# Mutations in a helical minibinder against a Halomonas HNH endonuclease domain-containing protein

The starting design was a three-helix minibinder of 91 residues, modelled against an HNH endonuclease domain-containing protein from Halomonas. Nothing was tested experimentally: all structures and effects on binding are computed predictions.

Target sequence: MSRYACWLEPSIVHEWVQLMQRYDASYDTGTLHLALQWQESCRDTRQVRQLVSQRLQNPTPLPCVWSRSDLHGQKNYAIDHCFPWSRWNNNDLWNLLPTTEKANQAKSDRLPAADVMQRAKLDILHWWQCLDDNATICQQFRDEAAVALPLATPTSPLDAIFNSALLQRQRLKANQQLAEWVGIT

Starting design: MSESEEYVEESLEKFDGYLKQFREVLEEYKKTGDKEVAKEAYKIARLLFKSFGIIMHFAGGNEEYKRLGLKRFKKLLSELAELLEAEEERQ

The two are predicted to dock like this:
């Protein structure tokens, strides 16, 4: 198999690499690193992991979005791709949710069912509020949602962003006939 | 029109809107040399890459949508090269 799992369009890779090589000396290392990450070539939860780690220094409970268990009580936690990476290579801030390792493993690469999303709504909005309250990343969170989610804009209220995620969930299910996760009982 | 085709059409429109914003910011950078304006241009370029990734992912096997996406990506690369050249000239 000549195609990598996270890279399906070799001609695009080739043209991008040629551009980067031609102008490599004019980029700083940080800009080049970020540009390469824009291709969504692999799972990358590092930014959200740092944000969760910082948030856990506050003693106010931070629930797993799927199980509601407080993450302060966990030895380790996970960052879950709400819409699974294997079905949509998407590391956007809105898609990366704090969870227990157990819930993340149980969900695996399945799409959460609509009722699972609704049960998780308040905990997802709580986490998104933490992102939206962070002056250094709120613009990125909102811009990424506006690009990816139907009807979302950079100024949409968080509830509207959630409704847009529900619309996108339905599109992914219909488009790719994805297996659904029924959640934690 | 299928839901996948509607999403690709929406994504093509979003790309075009962000590309217009990128060009406006690029022209401001060319006039001012303001490094904060260049940072804004790179932020918009990142959003354009995400929009392009959506177009190509959801285009699937549709060759016309692939062609429309690749045409847009080539335009983005050309304009990004303009930004790089403008930055180099000001060093």
């Amino acid at each position: 198999m000549s195609r990598y799992a996270c890279w399906l369009e070799p001609s695009i890779v080739h043209e991008w690499v040629q551009l980067m090589q031609r102008y490599d000396a004019s980029y700083d290392t940080g800009t080049l690193h970020l540009a390469l990450q824009w291709q969504e070539s692999c799972r990358d939860t590092r930014q959200v992991r740092q944000l969760v780690s910082q948030r856990l220094q506050n003693p106010t409970p931070l629930p797993c979005v799927w199980s509601r268990s407080d993450l302060h009580g966990q030895k380790n936690y996970a960052i879950d791709h709400c819409f699974p990476w294997s079905r949509w290579n998407n590391n956007d801030l809105w898609n990366l949710l704090p969870t227990t390792e157990k819930a993340n493993q149980a969900k695996s690469d399945r799409l959460p069912a609509a009722d699972v999303m609704q049960r998780a709504k308040l905990d997802i909005l709580h986490w998104w509020q933490c992102l939206d309250d962070n002056a250094t990343i709120c613009q990125q969170f909102r811009d990424e949602a506006a690009v990816a989610l139907p009807l979302a804009t950079p100024t949409s209220p968080l509830d509207a962003i959630f409704n847009s995620a529900l619309l996108q969930r339905q599109r992914l299910k219909a488009n790719q006939q994805l297996a659904e996760w029924v959640g934690i009982t | 029109m299928s839901e996948s085709e509607e999403y690709v059409e929406e994504s093509l429109e979003k790309f075009d809107g962000y590309l217009k914003q990128f060009r406006e910011v690029l022209e401001e950078y060319k006039k001012t040399g303001d490094k904060e304006v260049a940072k804004e241009a790179y932020k918009i370029a990142r959003l354009l890459f995400k929009s392009f990734g959506i177009i190509m992912h959801f285009a699937g096997g549709n060759e016309e949508y692939k062609r429309l996406g690749l045409k847009r990506f080539k335009k983005l690369l050309s304009e990004l090269a303009e930004l790089l050249e403008a930055e180099e000239e000001r060093q």

Helix 2 of the binder supplied much of the interface. Its Ala45, Arg46 and Phe49 lay against target Trp38, and its Leu47 and Ile54 against target Val147. Binder Lys43 formed a salt bridge with target Asp143, and binder Lys50 with target Glu40, Asp92 and Glu144. Farther along, binder His57 and Phe58 met target Trp88.

On helix 1, binder Tyr7 and Lys14 hydrogen-bonded to the target backbone between Ala146 and Leu149, while binder Ser4 and Glu10 engaged target Asn175 and Arg171, respectively. Helix 3 touched target Trp16 through Phe73.

Each step introduced mutations into the working design, the best binder up to that point, and was compared with it.

## Step 1. K50R

Computed binding went down with K50R. Binder Lys50 had paired with target Glu40, Asp92 and Glu144, whereas arginine kept only the Asp92 salt bridge and leaned on target Val147. The binder shifted, and its Ile54 left target Trp88. Since the charge was unchanged, lysine's compact ammonium group probably suited this acidic cluster better than a broad, flat guanidinium. Lys50 was retained.

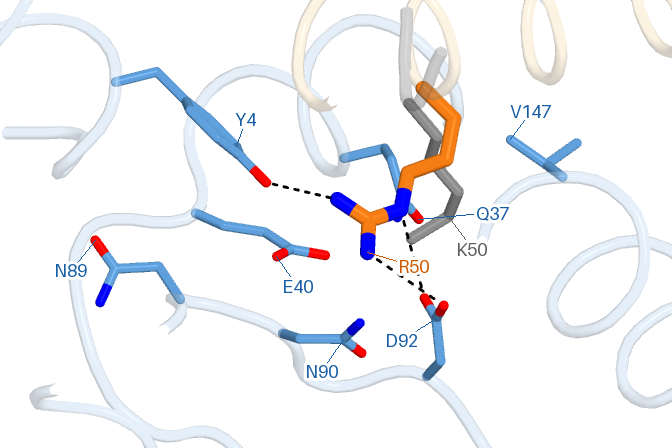
K50R near target Glu40, Asp92 and Val147, with the old side chain in gray, the new one in orange and target residues in blue. In every panel, a dashed line is a polar contact in that particular model; the text counts only contacts that most of the models share.

## Step 2. R46E + K50M + L77H

R46E + K50M + L77H was predicted to be strongly deleterious and was discarded. No reliable binding pose emerged, so new contacts could not be assigned. Binder Arg46 had rested on target Trp38, and binder Leu77 had only grazed target Trp16. Removing the charge of Lys50 and placing a carboxylate nearby plausibly spoiled the match to the acidic cluster, although the mutations were not separated.

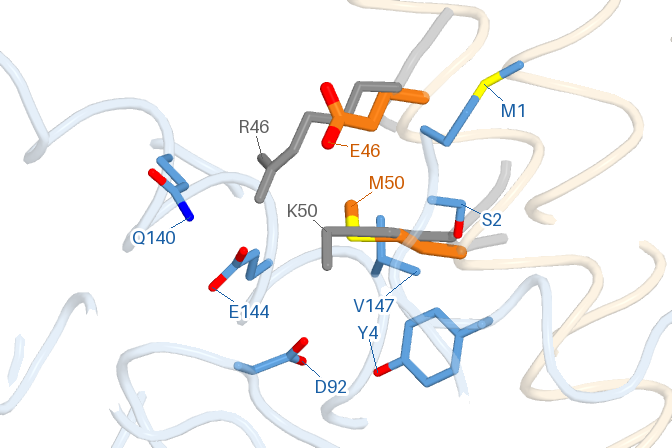
K50M and R46E with target residues including Asp92, Gln140, Glu144 and Val147.

## Step 3. Y7H + L47F + K74R

The Y7H + L47F + K74R variant was expected to be a much weaker binder and was not kept. Binder His7 hydrogen-bonded to target Gln168 but lacked the tyrosine's bond to the backbone of target Ala148. Binder Phe47 met target Asp143 and Val147, as leucine had, and binder Arg74 made new contacts with target Met20, Tyr23 and Tyr27. The pose moved and helix 1 lost further hydrogen bonds, which the gains on helix 3 apparently did not offset.

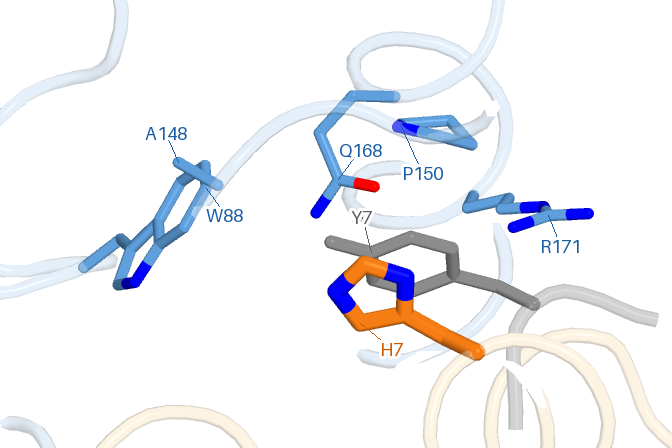
Y7H with target Trp88, Ala148, Pro150, Gln168 and Arg171.

## Step 4. Y42R + F73Y + L84A

Y42R + F73Y + L84A lowered computed binding and was set aside. Binder Tyr73 kept the phenylalanine's contact with target Trp16 and added target Leu36, but the pose shifted and binder Phe49 left Trp16. Binder position 42 lost a marginal contact with target Trp38, and position 84 had no stable partner before or after. These contacts did not single out a cause.

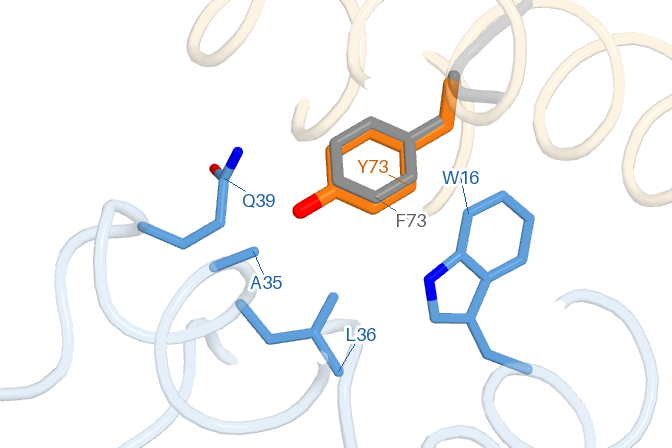
F73Y near target Trp16, Ala35 and Leu36, with the old binder superposed on the new pose.

## Step 5. K43R

K43R was predicted to be beneficial and entered the working design. Binder Arg43 preserved the salt bridge to target Asp143 and also lay against target Gln139, while binder Phe49 gained contact with target Ala35. Arginine's longer reach and flat end probably let it cover more surface here while keeping the charge pair, in contrast to the same substitution at position 50.

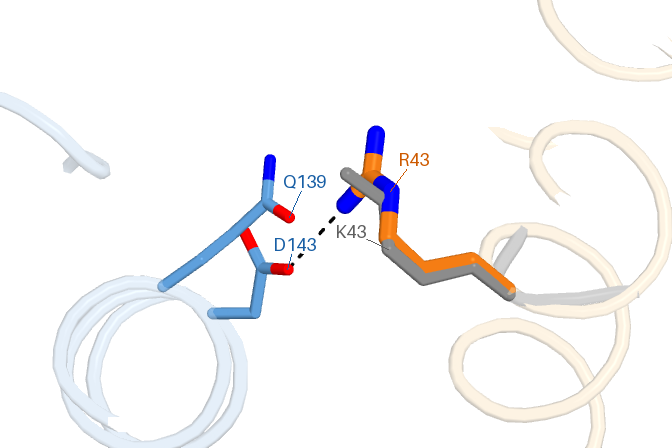
K43R beside target Gln139 and Asp143, with the old binder superposed on the new pose.

## Step 6. S4A

S4A left computed binding essentially unchanged, and serine stayed. Binder Ala4 still touched target Asn175 but could not make the serine's hydrogen bond, and binder Tyr42 lost contact with target Trp38. A hydrogen bond so near the end of a helix may be worth little when water can replace it.

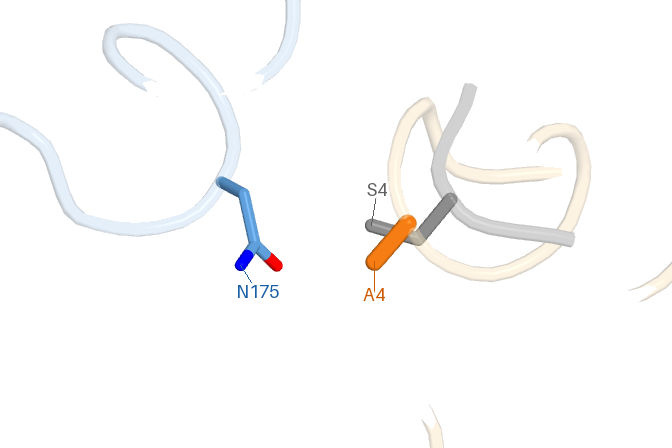
S4A beside target Asn175.

## Step 7. S4T + L47F

With S4T + L47F, computed binding fell sharply, and neither mutation was kept. Binder Thr4 touched target Asn175 without a hydrogen bond, a loss that had been tolerated in step 6. Binder Phe47 added target Glu144 to the leucine's partners, Asp143 and Val147. Its presence in step 3 as well made it the likelier cause, perhaps because a rigid ring fitted poorly against this target helix, but it was never tested alone.

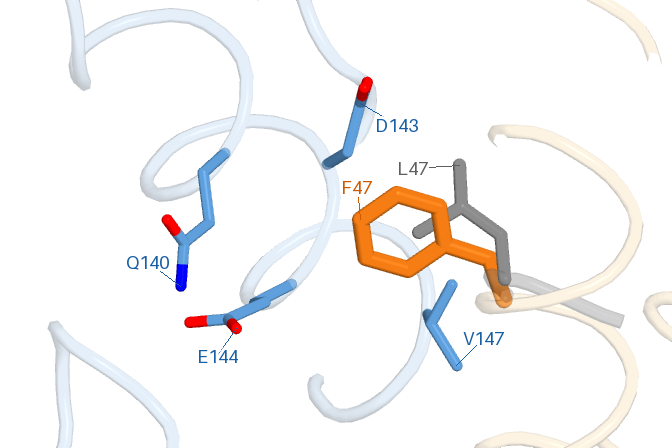
L47F with target Gln140, Asp143, Glu144 and Val147.

## Step 8. L84S

L84S was predicted to be neutral and was not adopted. In the working design, binder Leu84 had come to rest on target Thr31, and the smaller, polar serine gave up that contact. Packing at this end of helix 3 therefore seemed to contribute little.

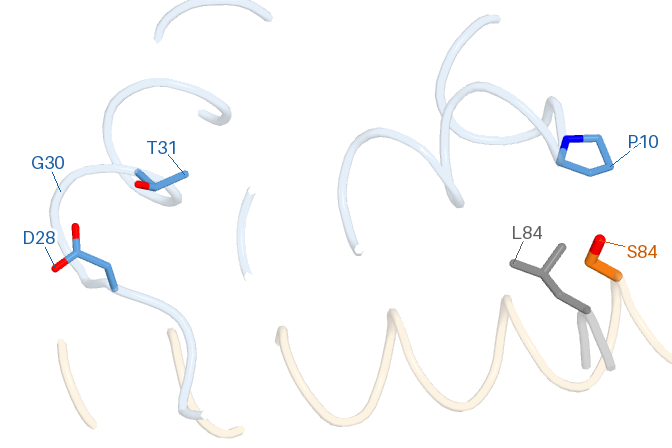
L84S near target Asp28, Gly30 and Thr31.

## Step 9. Y7Q + L80T

Y7Q + L80T was predicted to be harmless but offered no gain, so the working design stood. Binder Gln7 lost the tyrosine's bond to the target Ala148 backbone but hydrogen-bonded to target Gln168 and Arg171. Binder Thr80 gave up the leucine's packing on target Thr31 and Trp38, and in the shifted pose binder Tyr42 and Ala45 also left Trp38. New polar contacts, including one from the binder Ser4 backbone to target Asn175, may have compensated.

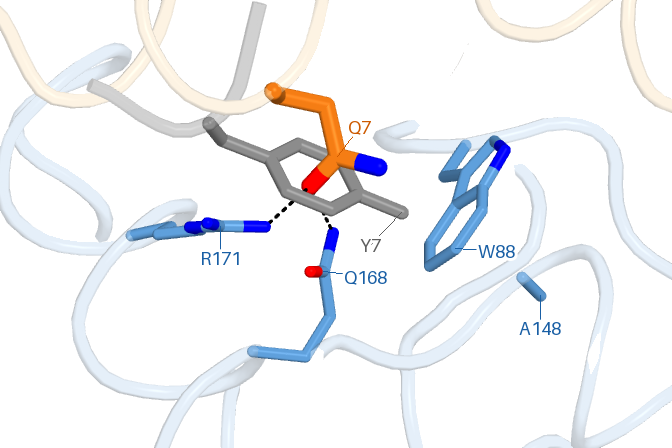
Y7Q with target Trp88, Ala148, Gln168 and Arg171.

## Step 10. R43Q + A45Y + L77F

R43Q + A45Y + L77F was predicted to be very harmful and was dropped. Uncharged Gln43 in the binder held neither target Asp143 nor Gln139. Binder Tyr45 exchanged the alanine's packing on target Trp38 for a hydrogen bond to the target Ala35 backbone, and binder Phe77 traded target Tyr27 for Thr31, Leu32 and Ala35. Both the lost salt bridge and the added bulk, which accompanied a shift in pose, could have contributed.

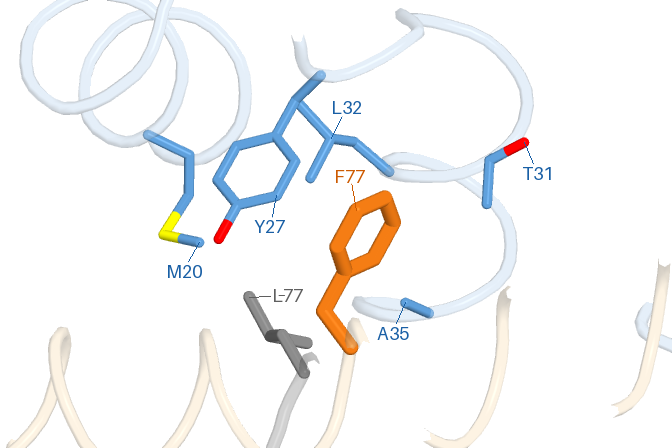
L77F with target Tyr27, Thr31, Leu32 and Ala35.

## Step 11. K14F + R43L + R67L

Computed binding dropped steeply with K14F + R43L + R67L, which was rejected. Binder Lys14 had donated hydrogen bonds to the backbone of target Ala146 and Leu149, whereas phenylalanine, with no side-chain donor, only brushed Ala146. Binder Leu43 lost target Gln139 and Asp143, and position 67 had no lasting contact in either form. The loss of polar anchors on both helices 1 and 2 was the probable explanation.

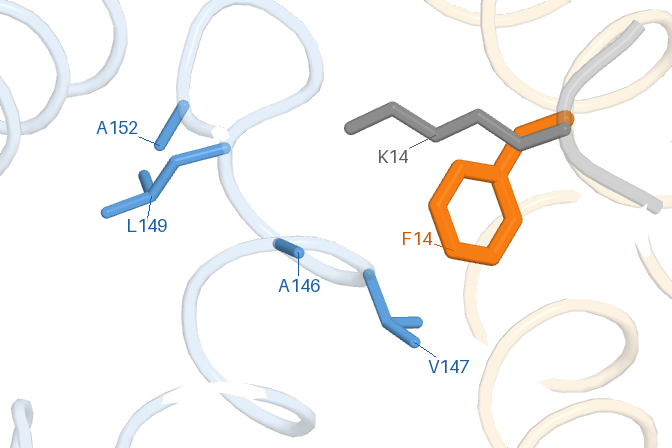
K14F with target Ala146, Val147, Leu149 and Ala152.

## Step 12. R46H + F58L

R46H + F58L was expected to give a weaker binder and was not carried forward. Binder His46 stayed on target Trp38 but lacked the salt bridge that Arg46 now made to target Glu144. Binder Leu58 lost the phenylalanine's packing on target Trp88 and Leu172, and the pose shifted, separating binder Tyr7 from target Ala148 and Gln168. Either the lost charge or the smaller hydrophobic surface could have been responsible.

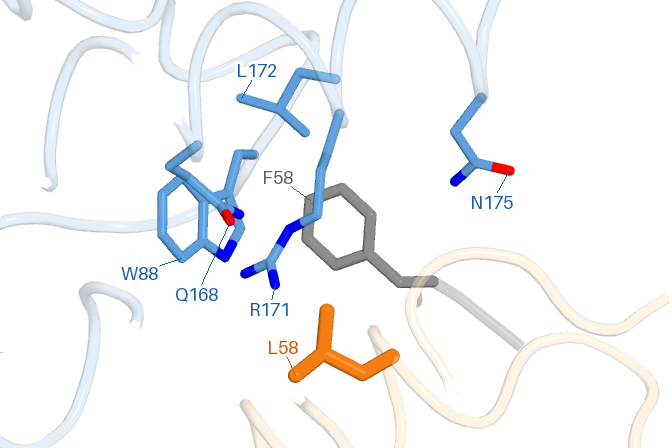
F58L with target Trp88, Arg171, Leu172 and Asn175.

## Step 13. I54L + L84K

I54L + L84K was predicted to be deleterious, and both were reverted. Binder Leu54 touched the same target residues as isoleucine, Trp88, Val147 and Ala148, yet binder His57 and Phe58 came away from Trp88 and the His57 bond to the target Arg87 backbone disappeared. Binder Lys84 left target Thr31, a loss tolerated in step 8. The altered branching at position 54 may thus have unsettled its neighbours, though an effect of the new charge was not excluded.

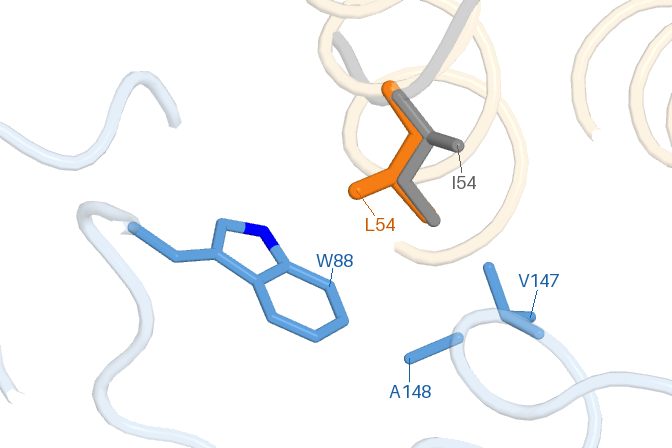
I54L with target Trp88, Val147 and Ala148.

## Step 14. F52Y + F58W

Computed binding went up with F52Y + F58W, and both joined the working design. Binder Trp58 kept the phenylalanine's contacts with target Trp88 and Leu172 and extended to Arg171 and Asn175. Binder position 52 had no stable partner before or after, while helix 3 gained contacts with target Thr31 and Leu34 and lost one with Trp16. The broader indole ring was the more plausible source of the gain, although it was not isolated.

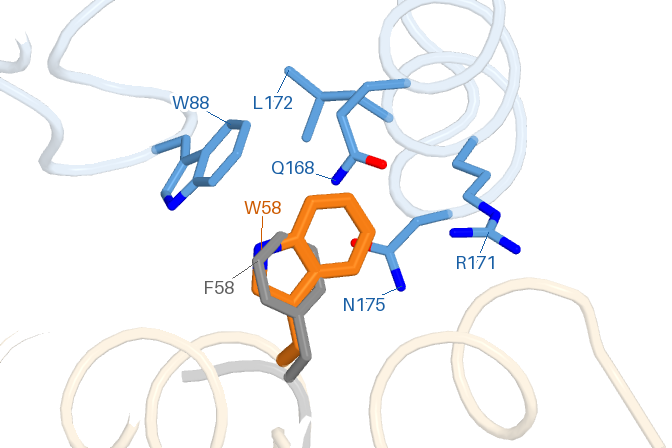
F58W with target Trp88, Arg171, Leu172 and Asn175.

## Step 15. E10D + G53A + S78K

E10D + G53A + S78K was predicted to be helpful, and all three were carried forward. The shorter binder Asp10 lost the salt bridge to target Arg171, and none of the new side chains held a stable target contact. Elsewhere, binder Tyr7 gained target Pro150 and binder Leu77 gained target Leu32. Contacts at the mutated sites did not explain the result. Alanine favors a helix more than glycine does and may have steadied helix 2, but this remained conjecture.

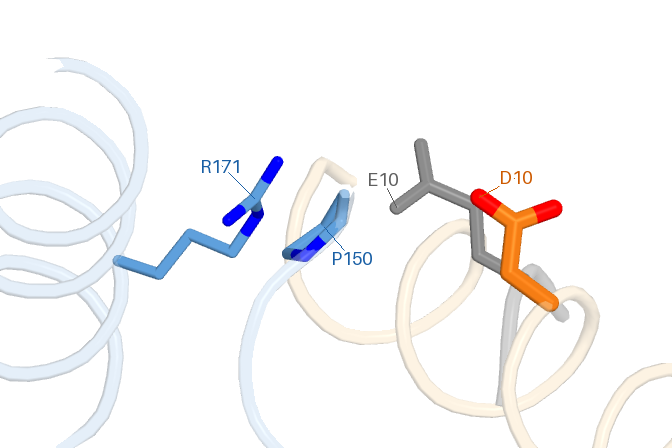
E10D near target Pro150 and Arg171.

## Step 16. E3M + F73E + L80I

E3M + F73E + L80I made no appreciable difference to computed binding and was left out. Binder Met3 lay against target Gln170 and Arg171, where glutamate had only grazed Arg171. Binder Glu73 lost a faint contact with target Met20, binder Ile80 lost target Thr31, and the pose shifted. These positions either mattered little or had offsetting effects.

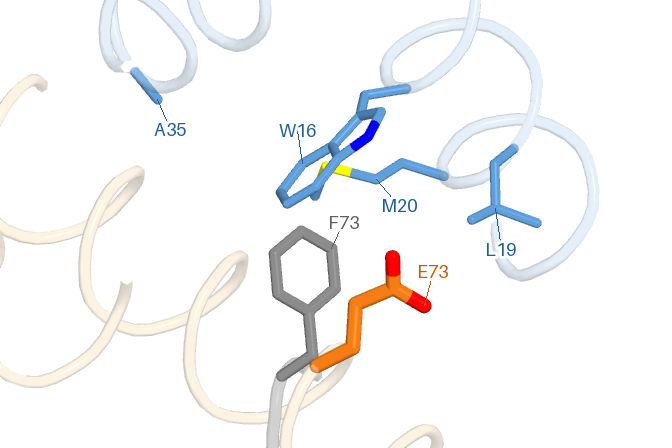
F73E near target Trp16, Leu19, Met20 and Ala35.

## Step 17. R43A + I54K + K74L

R43A + I54K + K74L was expected to yield a far weaker binder and was discarded. Binder Ala43 could not reach target Gln139 or Asp143, and binder Leu74 lost the lysine's contact with target Tyr27. Binder Lys54 abandoned target Val147 and hydrogen-bonded to target Gln168 and the Ala148 backbone, the very bonds that binder Tyr7 lost as the pose moved. A charge at this hydrophobic site probably displaced the tyrosine, compounding the missing salt bridge.

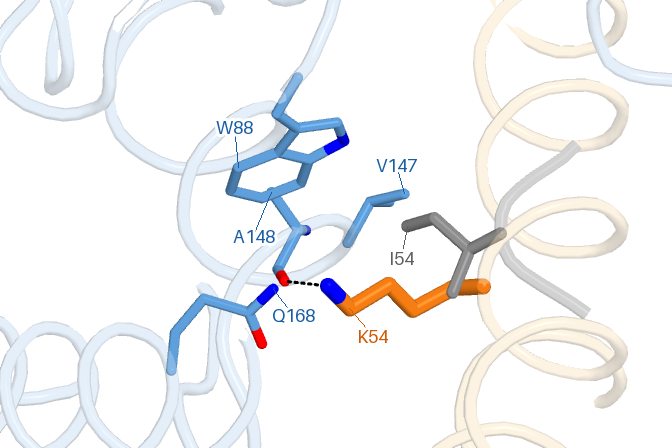
I54K with target Trp88, Val147, Ala148 and Gln168.

## The final design

The best design came from step 15 and carried E10D + K43R + F52Y + G53A + F58W + S78K. It was predicted to be a much stronger binder than the starting design, with a confidently modelled interface.

Final design: MSESEEYVEDSLEKFDGYLKQFREVLEEYKKTGDKEVAKEAYRIARLLFKSYAIIMHWAGGNEEYKRLGLKRFKKLLKELAELLEAEEERQ

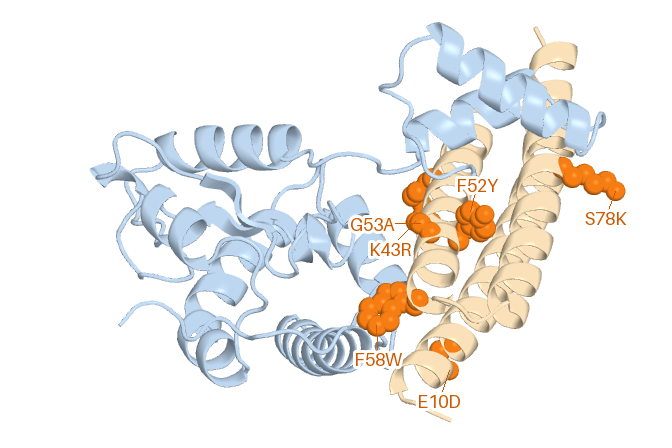
The final complex, with the target in pale blue, the binder in pale orange and the side chains that differ from the start as orange spheres.

## What the predictions favored for this target

The predictions favored positive side chains on binder helix 2, each matched to its acidic site: lysine at 50 for target Glu40, Asp92 and Glu144, and arginine at 43 for target Asp143 and Gln139. These were the preferences established by single mutations. Grouped mutations also supported Arg46, against target Trp38 and Glu144, and a hydrogen-bond donor such as Lys14 for the target backbone from Ala146 to Leu149.

The preferred hydrophobic residues, also inferred from grouped mutations, were leucine at 47 and isoleucine at 54 against target Val147, and a large aromatic at 58, best as tryptophan, against target Trp88 and Leu172. Binder Ala45 and Phe49 covered target Trp38, and binder His57 bonded to the target Arg87 backbone, though positions 49 and 57 were never varied. Binder position 7 accommodated tyrosine or glutamine, while positions 3, 4, 10, 73, 80 and 84 each tolerated some change.

The changes to avoid were those that accompanied predicted losses: replacing Lys50, removing the positive charge at 14, 43 or 46, placing an aromatic ring at 45 or 47, exchanging Ile54 for leucine or lysine, and shrinking position 58. Added contacts did not guarantee higher computed binding, particularly when they came at the expense of these anchors.